# A minibinder at the helices and strand edge of PqqD

The target was coenzyme PQQ synthesis protein D (PqqD) from Eubacteriales. Its site combined an exposed strand edge, a neighbouring hydrophobic surface, and a helix rich in nonpolar and basic side chains.

Target sequence: MAKSKENYLDYVPRHNVNFPWKEVNGRVEVRMENRGAVNRIAQKLFKRPAFSLIELDEFGSFVWKQIDGKRSIYEIGAAVKERFGDRAEPLYERLSGFAKTLHNQRFIVYENKIRKGK

Starting binder, 94 residues: SENESVREVETRLGTMRIRAFVAEPDEEADLLAIRDFALLVRENPQAMAEELRANLEALSPAARAEAIARLRRWLARGSRLYGVDFSAFFPLVQ

Co-folded model of the target and the binder:
């Protein structure tokens, strides 16, 4: 059972511009590329990837495309419910969990957290 | 060579499918990486050695041993090719 004391639903996400993305066959594909001298060293010494392609499933692709730096996660949930109906349930648990994953991977940042944290 | 070969490794993180592309061994790419390493070391060898130590400590024991072996070969070759003093790194490979 997940224990959350943060209200992720009020957070306003936007895409991290350092991770280009495109839609491939109806799915979002995010590109993570490691450039620079330090990263080349890490690639050769530690066998880290030169780049990675991250494919989102149908639900994640739709959510990703709703992220605009203006709507909160709660407001995005309304669009998700409209698109998927009961298939979205449990809506805000799935949405919050997915957003947390995206944020931990740095694929998104939070506008209100950026304003508050600095 | 601009046509460097890569190996694909697939993993998952939740519902995400992650396709990672790892460079295969390539003599010319390795030499460029050693050159870049040598340039960074000239600017601040202690900071670079500390960063490498942290990365090595984050690896499993088996992966760490392999990385140390690669690093040892790099230090020897880089000293020969570029004349950079890598003494700050010797504790990492001993």
């Amino acid at each position: 059972m997940a224990k959350s004391k943060e209200n992720y639903l009020d957070y306003v996400p936007r895409h991290n511009v350092n991770f280009p993305w495109k839609e491939v066959n109806g799915r979002v594909e995010v590109r993570m590329e490691n450039r620079g001298a330090v990263n080349r060293i890490a690639q050769k010494l530690f066998k880290r990837p030169a780049f990675s392609l991250i494919e989102l499933d149908e639900f994640g692709s739709f959510v990703w495309k709703q992220i605009d730096g203006k709507r909160s996660i709660y407001e995005i949930g309304a669009a998700v419910k409209e698109r998927f109906g009961d298939r979205a349930e449990p809506l805000y648990e799935r949405l919050s969990g997915f957003a947390k994953t995206l944020h931990n991977q740095r694929f998104i940042v939070y506008e209100n957290k950026i304003r508050k944290g600095k | 060579s601009e046509n460097e070969s890569v190996r694909e490794v697939e993993t998952r993180l939740g519902t995400m499918r992650i396709r990672a592309f790892v460079a295969e061994p390539d003599e010319e790419a390795d030499l460029l990486a050693i050159r870049d390493f040598a340039l960074l070391v000239r600017e601040n060898p202690q900071a670079m050695a500390e960063e490498l130590r942290a990365n090595l400590e984050a690896l499993s024991p088996a992966a760490r041993a392999e990385a140390i072996a690669r690093l040892r070969r790099w230090l020897a070759r880089g000293s020969r090719l570029y004349g950079v003093d890598f003494s700050a790194f010797f504790p990492l490979v001993q």

All structures and binding effects described here came from computational prediction, not from experiments. Swapped residues always belong to the binder.

## The helical face and the paired strand

The first step swapped leucine 52 to valine in the binder's second helix, where leucine rested against target Phe46. Predicted binding was greatly improved, and the swap was kept. Valine touched the same ring, so its smaller, branched shape may have fitted better, though the contacts alone did not explain the gain.

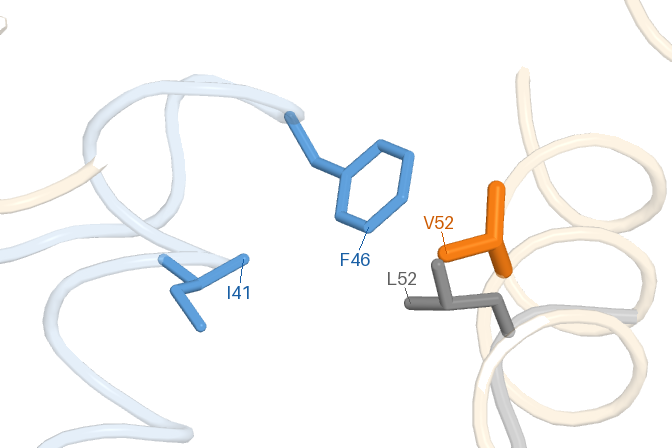
Leucine 52 to valine beside target Ile41 and Phe46, with the old side chain gray, the new one orange and target residues blue. Each close-up shows one of several predicted models, with close polar atoms joined by dashes; the text counts only contacts that most of the models share.

The next step combined phenylalanine 37 to tryptophan in the first helix with alanine 67 to tyrosine in the third. Phe37 had contacted target Ile41, while Ala67 grazed target Leu45 and Phe46. The pair ranked far lower than the best design so far and was dropped. The binder could not be placed reliably; crowding by either larger ring was a possible cause.

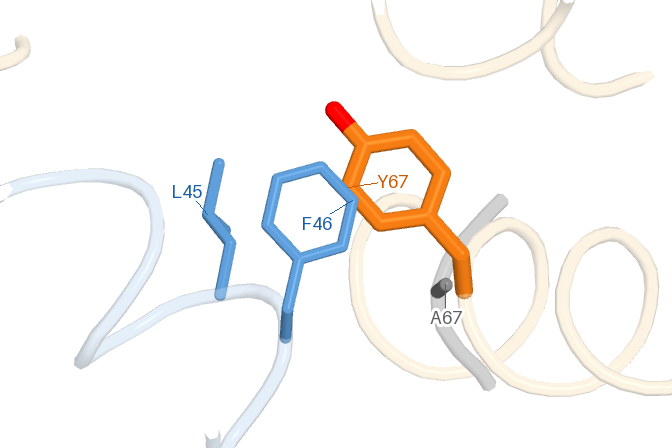
Alanine 67 to tyrosine near target Leu45 and Phe46.

On the second strand, arginine 19 to tyrosine replaced a residue that lay against target Leu53 and shared a backbone hydrogen bond with it. Predicted binding was reduced. Tyrosine kept the bond but leaned on target Glu55 instead, and binder Arg12 gained contacts with target Glu93 and Arg94. Losing the Leu53 packing may have contributed.

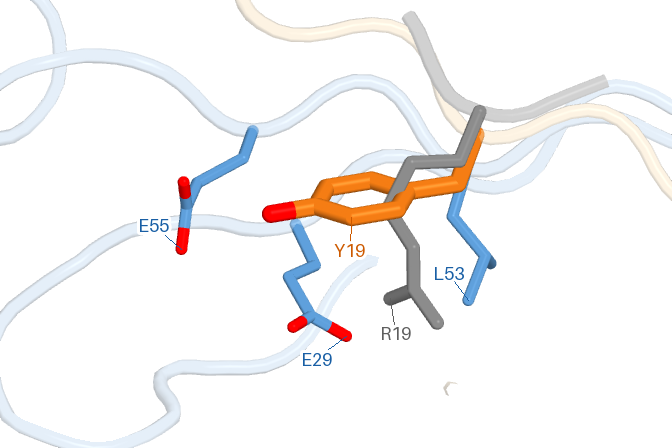
Arginine 19 to tyrosine with target Glu29, Leu53 and Glu55.

Arginine 19 to asparagine was then paired with leucine 56 to isoleucine, at a second-helix contact with target Phe46. This was predicted to be damaging. Isoleucine still met Phe46, whereas asparagine retained only the backbone bond to target Leu53. Lost packing was again plausible, but either swap could have been responsible.

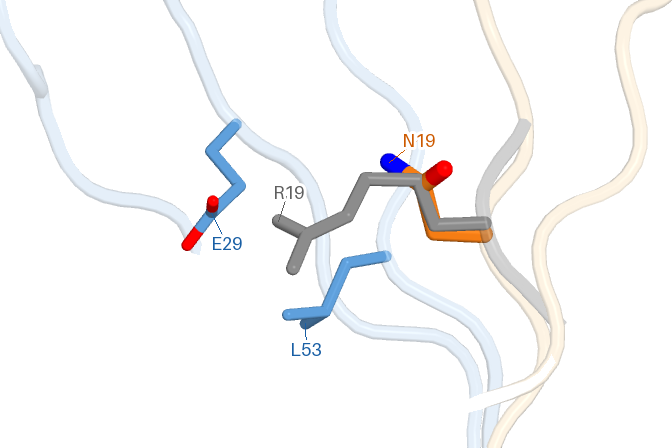
Arginine 19 to asparagine with target Glu29 and Leu53.

## The loop, the strand and the helix margins

Arginine 12 to proline, in the loop between the binder's strands, came with alanine 20 to serine on the second strand. Arg12 had no consistent partner, and Ala20 touched target Pro49. The design ranked higher, and both swaps were carried forward. Proline settled against target Arg94 and Gly97, with a backbone hydrogen bond to Arg94, while serine added a hydrogen bond to target Ser52. Binder Thr11 also reached target Phe98, although Arg19 of the binder lost its Leu53 packing. A stiffer loop, the new bonds or both may have helped.

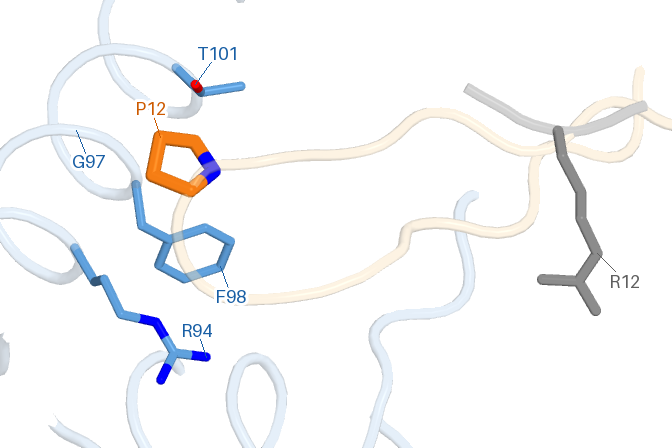
Arginine 12 to proline near target Arg94, Gly97 and Phe98, with the old binder overlaid on the new pose.

Glutamate 51 to phenylalanine altered a second-helix position that lacked a lasting target contact. The swap was predicted to be advantageous and was retained. The ring met target Val38 and Phe46, probably burying nonpolar surface that a charged side chain covered poorly.

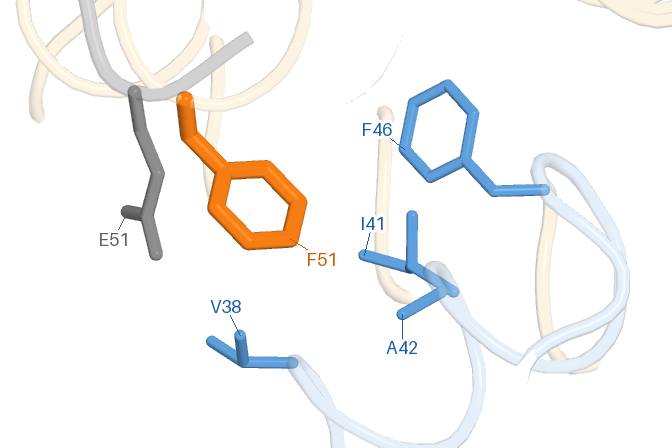
Glutamate 51 to phenylalanine among target Val38, Ile41, Ala42 and Phe46.

Next came arginine 70 to phenylalanine in the third helix. Arginine had hydrogen-bonded to the backbone of target Lys44 and Leu45, lying against Leu45 and the similarly charged Lys47. Predicted binding was sharply reduced. The ring touched Lys44 and Leu45 but could donate no hydrogen bonds, which suggested that the end of this target helix needed a polar partner.

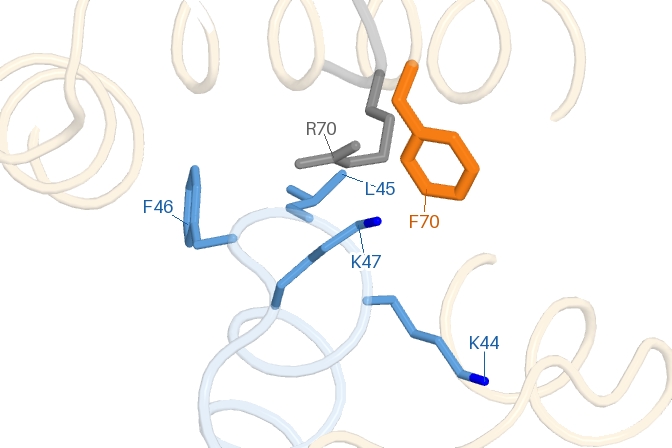
Arginine 70 to phenylalanine beside target Lys44, Leu45, Phe46 and Lys47.

Another step joined arginine 17 to valine with valine 22 to leucine. Arg17, on the second strand, formed a salt bridge with target Glu55; Val22, just beyond the strand, touched target Lys47. Together the swaps were predicted to be neutral and were not kept. Val17 preserved backbone pairing with Glu55, and Leu22 only brushed the target, so the salt bridge appeared dispensable in this combination.

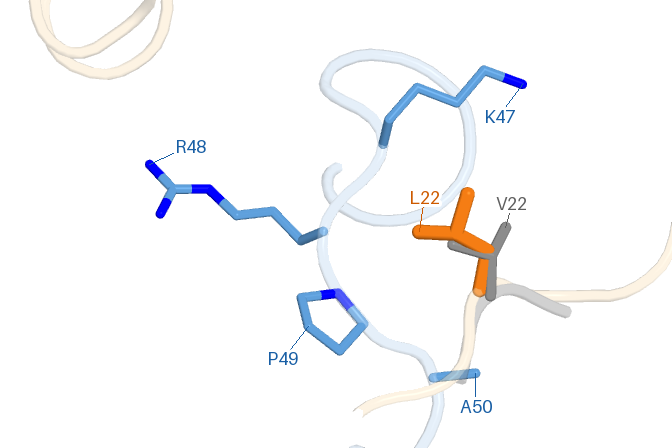
Valine 22 to leucine near target Lys47, Arg48, Pro49 and Ala50.

Leucine 13 to phenylalanine enlarged a loop residue that now nestled among target Phe59, Val63, Arg94 and Phe98. Predicted binding was essentially unchanged, and leucine stayed. The ring additionally reached target Val80 and Ala88, but leucine perhaps already filled the pocket adequately.

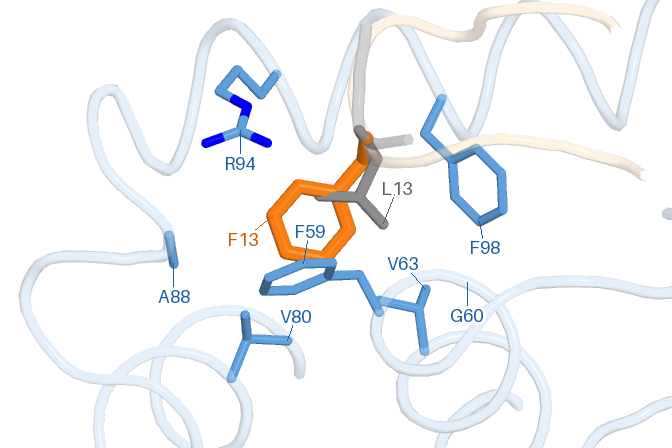
Leucine 13 to phenylalanine among target Phe59, Val63, Val80, Ala88, Arg94 and Phe98.

At the same pocket, leucine 13 to serine was combined with phenylalanine 21 to valine, whose original ring lay on target Phe51 and Leu53. The design ranked lower. Both positions kept their backbone bonds, but serine lost packing with target Val63 and Arg94, and valine with target Leu53. Binder Thr11 also left target Phe98. Reduced hydrophobic burial at either site could explain the decline.

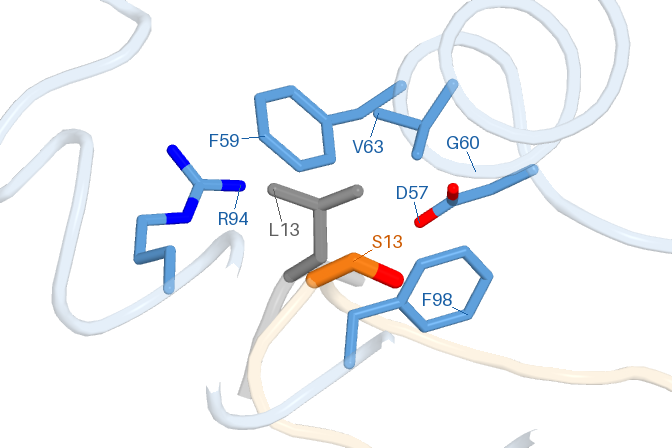
Leucine 13 to serine among target Phe59, Val63, Arg94 and Phe98.

## The rim of the interface

Proline 45 to alanine changed a second-helix residue with no regular target partner. It was predicted to be tolerated, without gain, and was not adopted. Alanine likewise made no stable contact, presumably because the position lay too far away.

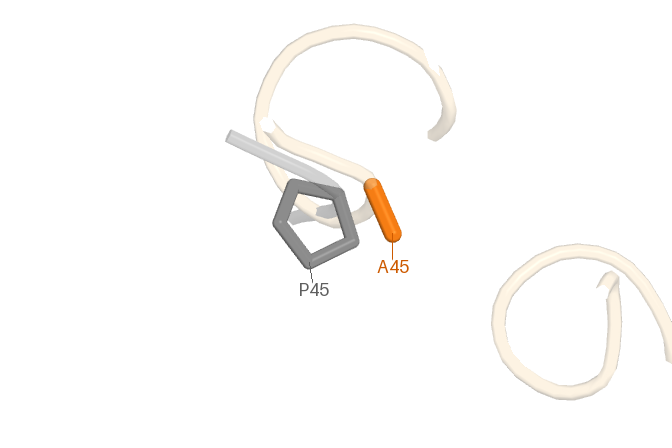
Proline 45 to alanine, with no target residue close enough to draw.

Valine 22 to isoleucine lengthened the side chain next to target Lys47. The ranking stayed about level, so valine remained. Isoleucine merely skimmed the target from Lys47 to Ala50, consistent with a peripheral role.

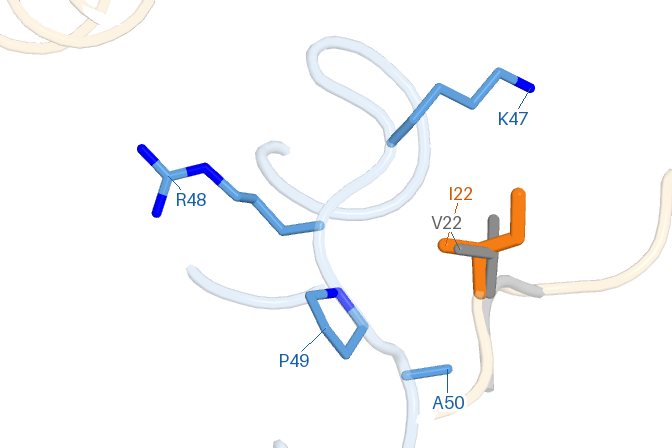
Valine 22 to isoleucine near target Lys47, Arg48, Pro49 and Ala50.

## Polar contacts and the first helix

Arginine 19 to tyrosine returned alongside arginine 70 to tryptophan. The former arginine paired with the backbone of target Leu53, and the latter bonded to that of target Lys44 and Leu45. The combination was predicted to be strongly deleterious. Strand pairing survived, but tryptophan lost the bonds at the helix end, and the first helix's contacts shifted around target Arg40. This echoed phenylalanine at position 70, although Tyr19 had also been unfavorable alone.

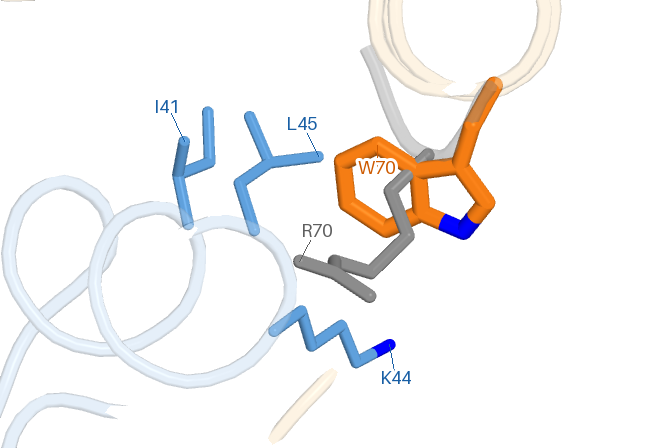
Arginine 70 to tryptophan near target Ile41, Lys44 and Leu45, with the old binder overlaid on the new pose.

Serine 20 to leucine and asparagine 55 to leucine replaced hydrogen-bond partners of target Ser52 and Arg48, respectively. Predicted binding was greatly reduced. Leu20 touched target Pro49, and Leu55, in the second helix, touched target Ala42 and Phe46. Both hydrogen bonds vanished, however, and binder Phe51 lost its hold on Phe46. Nonpolar bulk apparently could not compensate, though neither swap was tested alone.

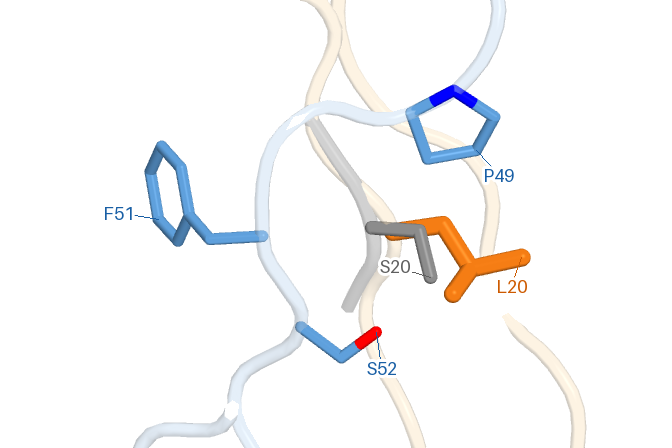
Serine 20 to leucine beside target Pro49, Phe51 and Ser52.

Arginine 17 to aspartate, at the salt bridge with target Glu55, accompanied phenylalanine 37 to methionine, opposite target Ile41. This pair ranked lower. Aspartate kept the backbone pairing but put a negative charge near Glu55, while methionine still touched Ile41. Repulsion, loss of the ring or both were plausible causes.

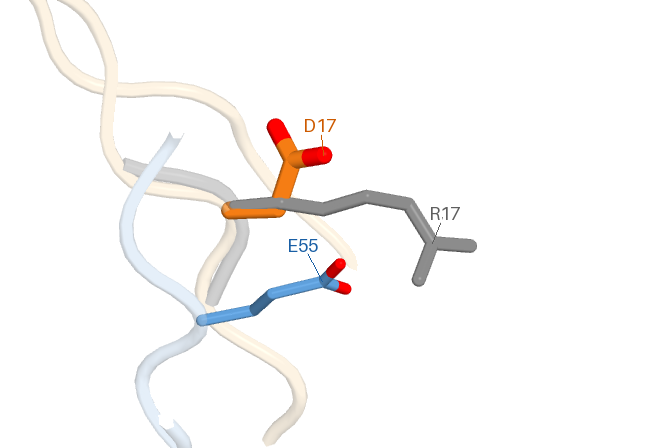
Arginine 17 to aspartate opposite target Glu55.

A single swap, phenylalanine 37 to valine, then changed that contact with target Ile41. It was predicted to be severely damaging. Valine still touched Ile41, but binder Trp74 lost that residue and binder Phe51 lost target Phe46, as binder Met48 and Ala67 made contact instead. The large ring may therefore have supported the surrounding packing.

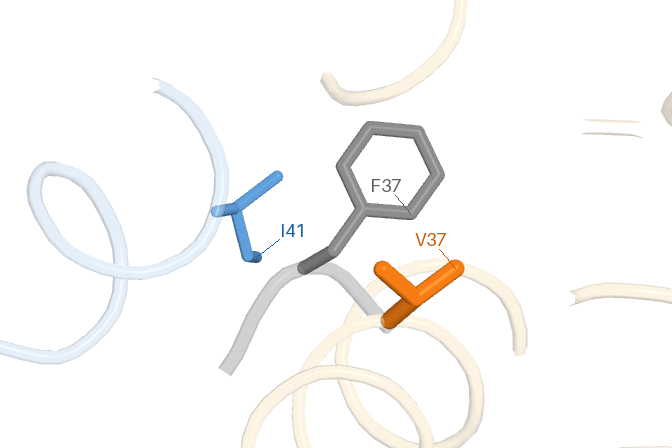
Phenylalanine 37 to valine against target Ile41.

Valine 22 to isoleucine, beside target Lys47, was next combined with alanine 29 to glutamate, where the first helix grazed target Lys44. Predicted binding was about unchanged, and neither swap was kept. Isoleucine maintained the Lys47 contact, and glutamate formed a salt bridge with Lys44. That bridge perhaps added little because binder Asp30 already paired with the same lysine.

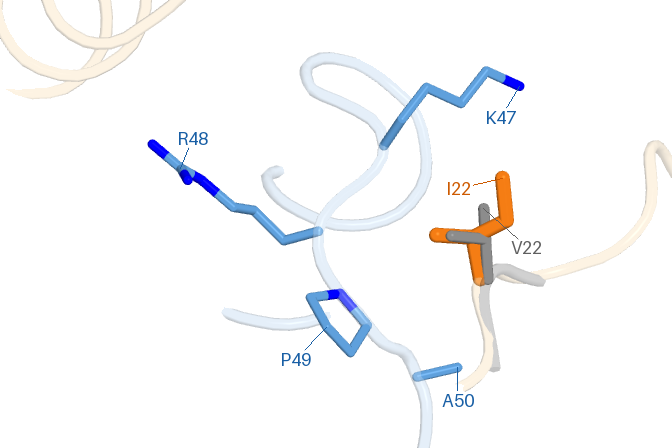
Valine 22 to isoleucine alongside target Lys47, Arg48, Pro49 and Ala50.

Alanine 33 to tyrosine enlarged a first-helix residue resting against target Lys44. The design ranked far lower. Tyrosine touched both Arg40 and Lys44 of the target, so lost contacts did not explain the result; its bulk may have disturbed the close approach of the helices.

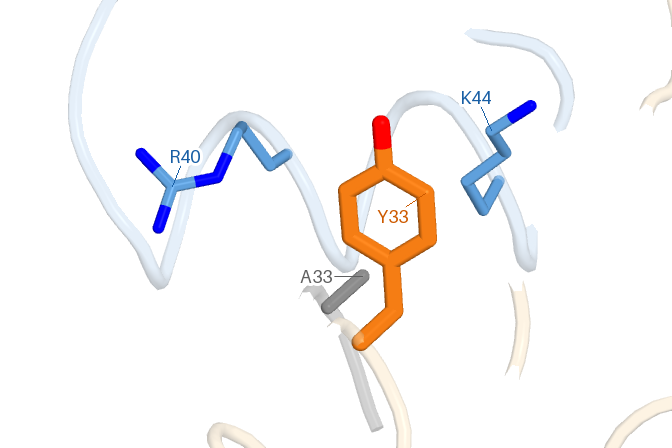
Alanine 33 to tyrosine beside target Arg40 and Lys44.

## The interface as a whole

The best design overall carried leucine 52 to valine, arginine 12 to proline, alanine 20 to serine and glutamate 51 to phenylalanine. It ranked far higher than the start, with a confidently predicted interface.

Final sequence: SENESVREVETPLGTMRIRSFVAEPDEEADLLAIRDFALLVRENPQAMAEFVRANLEALSPAARAEAIARLRRWLARGSRLYGVDFSAFFPLVQ

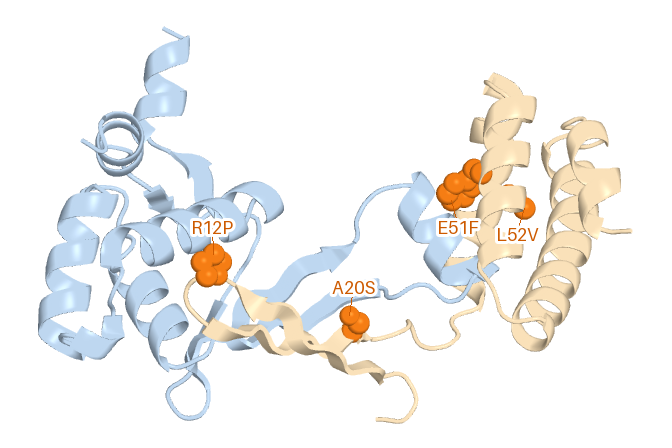
The final complex, with the target pale blue, the binder pale orange and side chains that differ from the start as orange spheres.

The predictions favored a fitted hydrophobic surface around target Val38, Ile41 and Phe46, with phenylalanine at binder positions 37 and 51 and compact valine at 52. Nearby, they favored small Ala33 and the hydrogen-bond donor Arg70 on the binder, probably supported by Asn55. The binder's loop suited leucine or phenylalanine at 13, and Pro12 with Ser20 was predicted to be beneficial as a pair. Its second strand did best with backbone pairing, Arg19 and, less certainly, Phe21, while positions 22, 29 and 45 tolerated the swaps tried.

The modelled results argued against aromatic residues at binder positions 33 and 70, a small side chain at 37 and, more tentatively, a negative charge facing target Glu55. Above all, they favored close fit and preserved hydrogen bonds over simply adding contacts.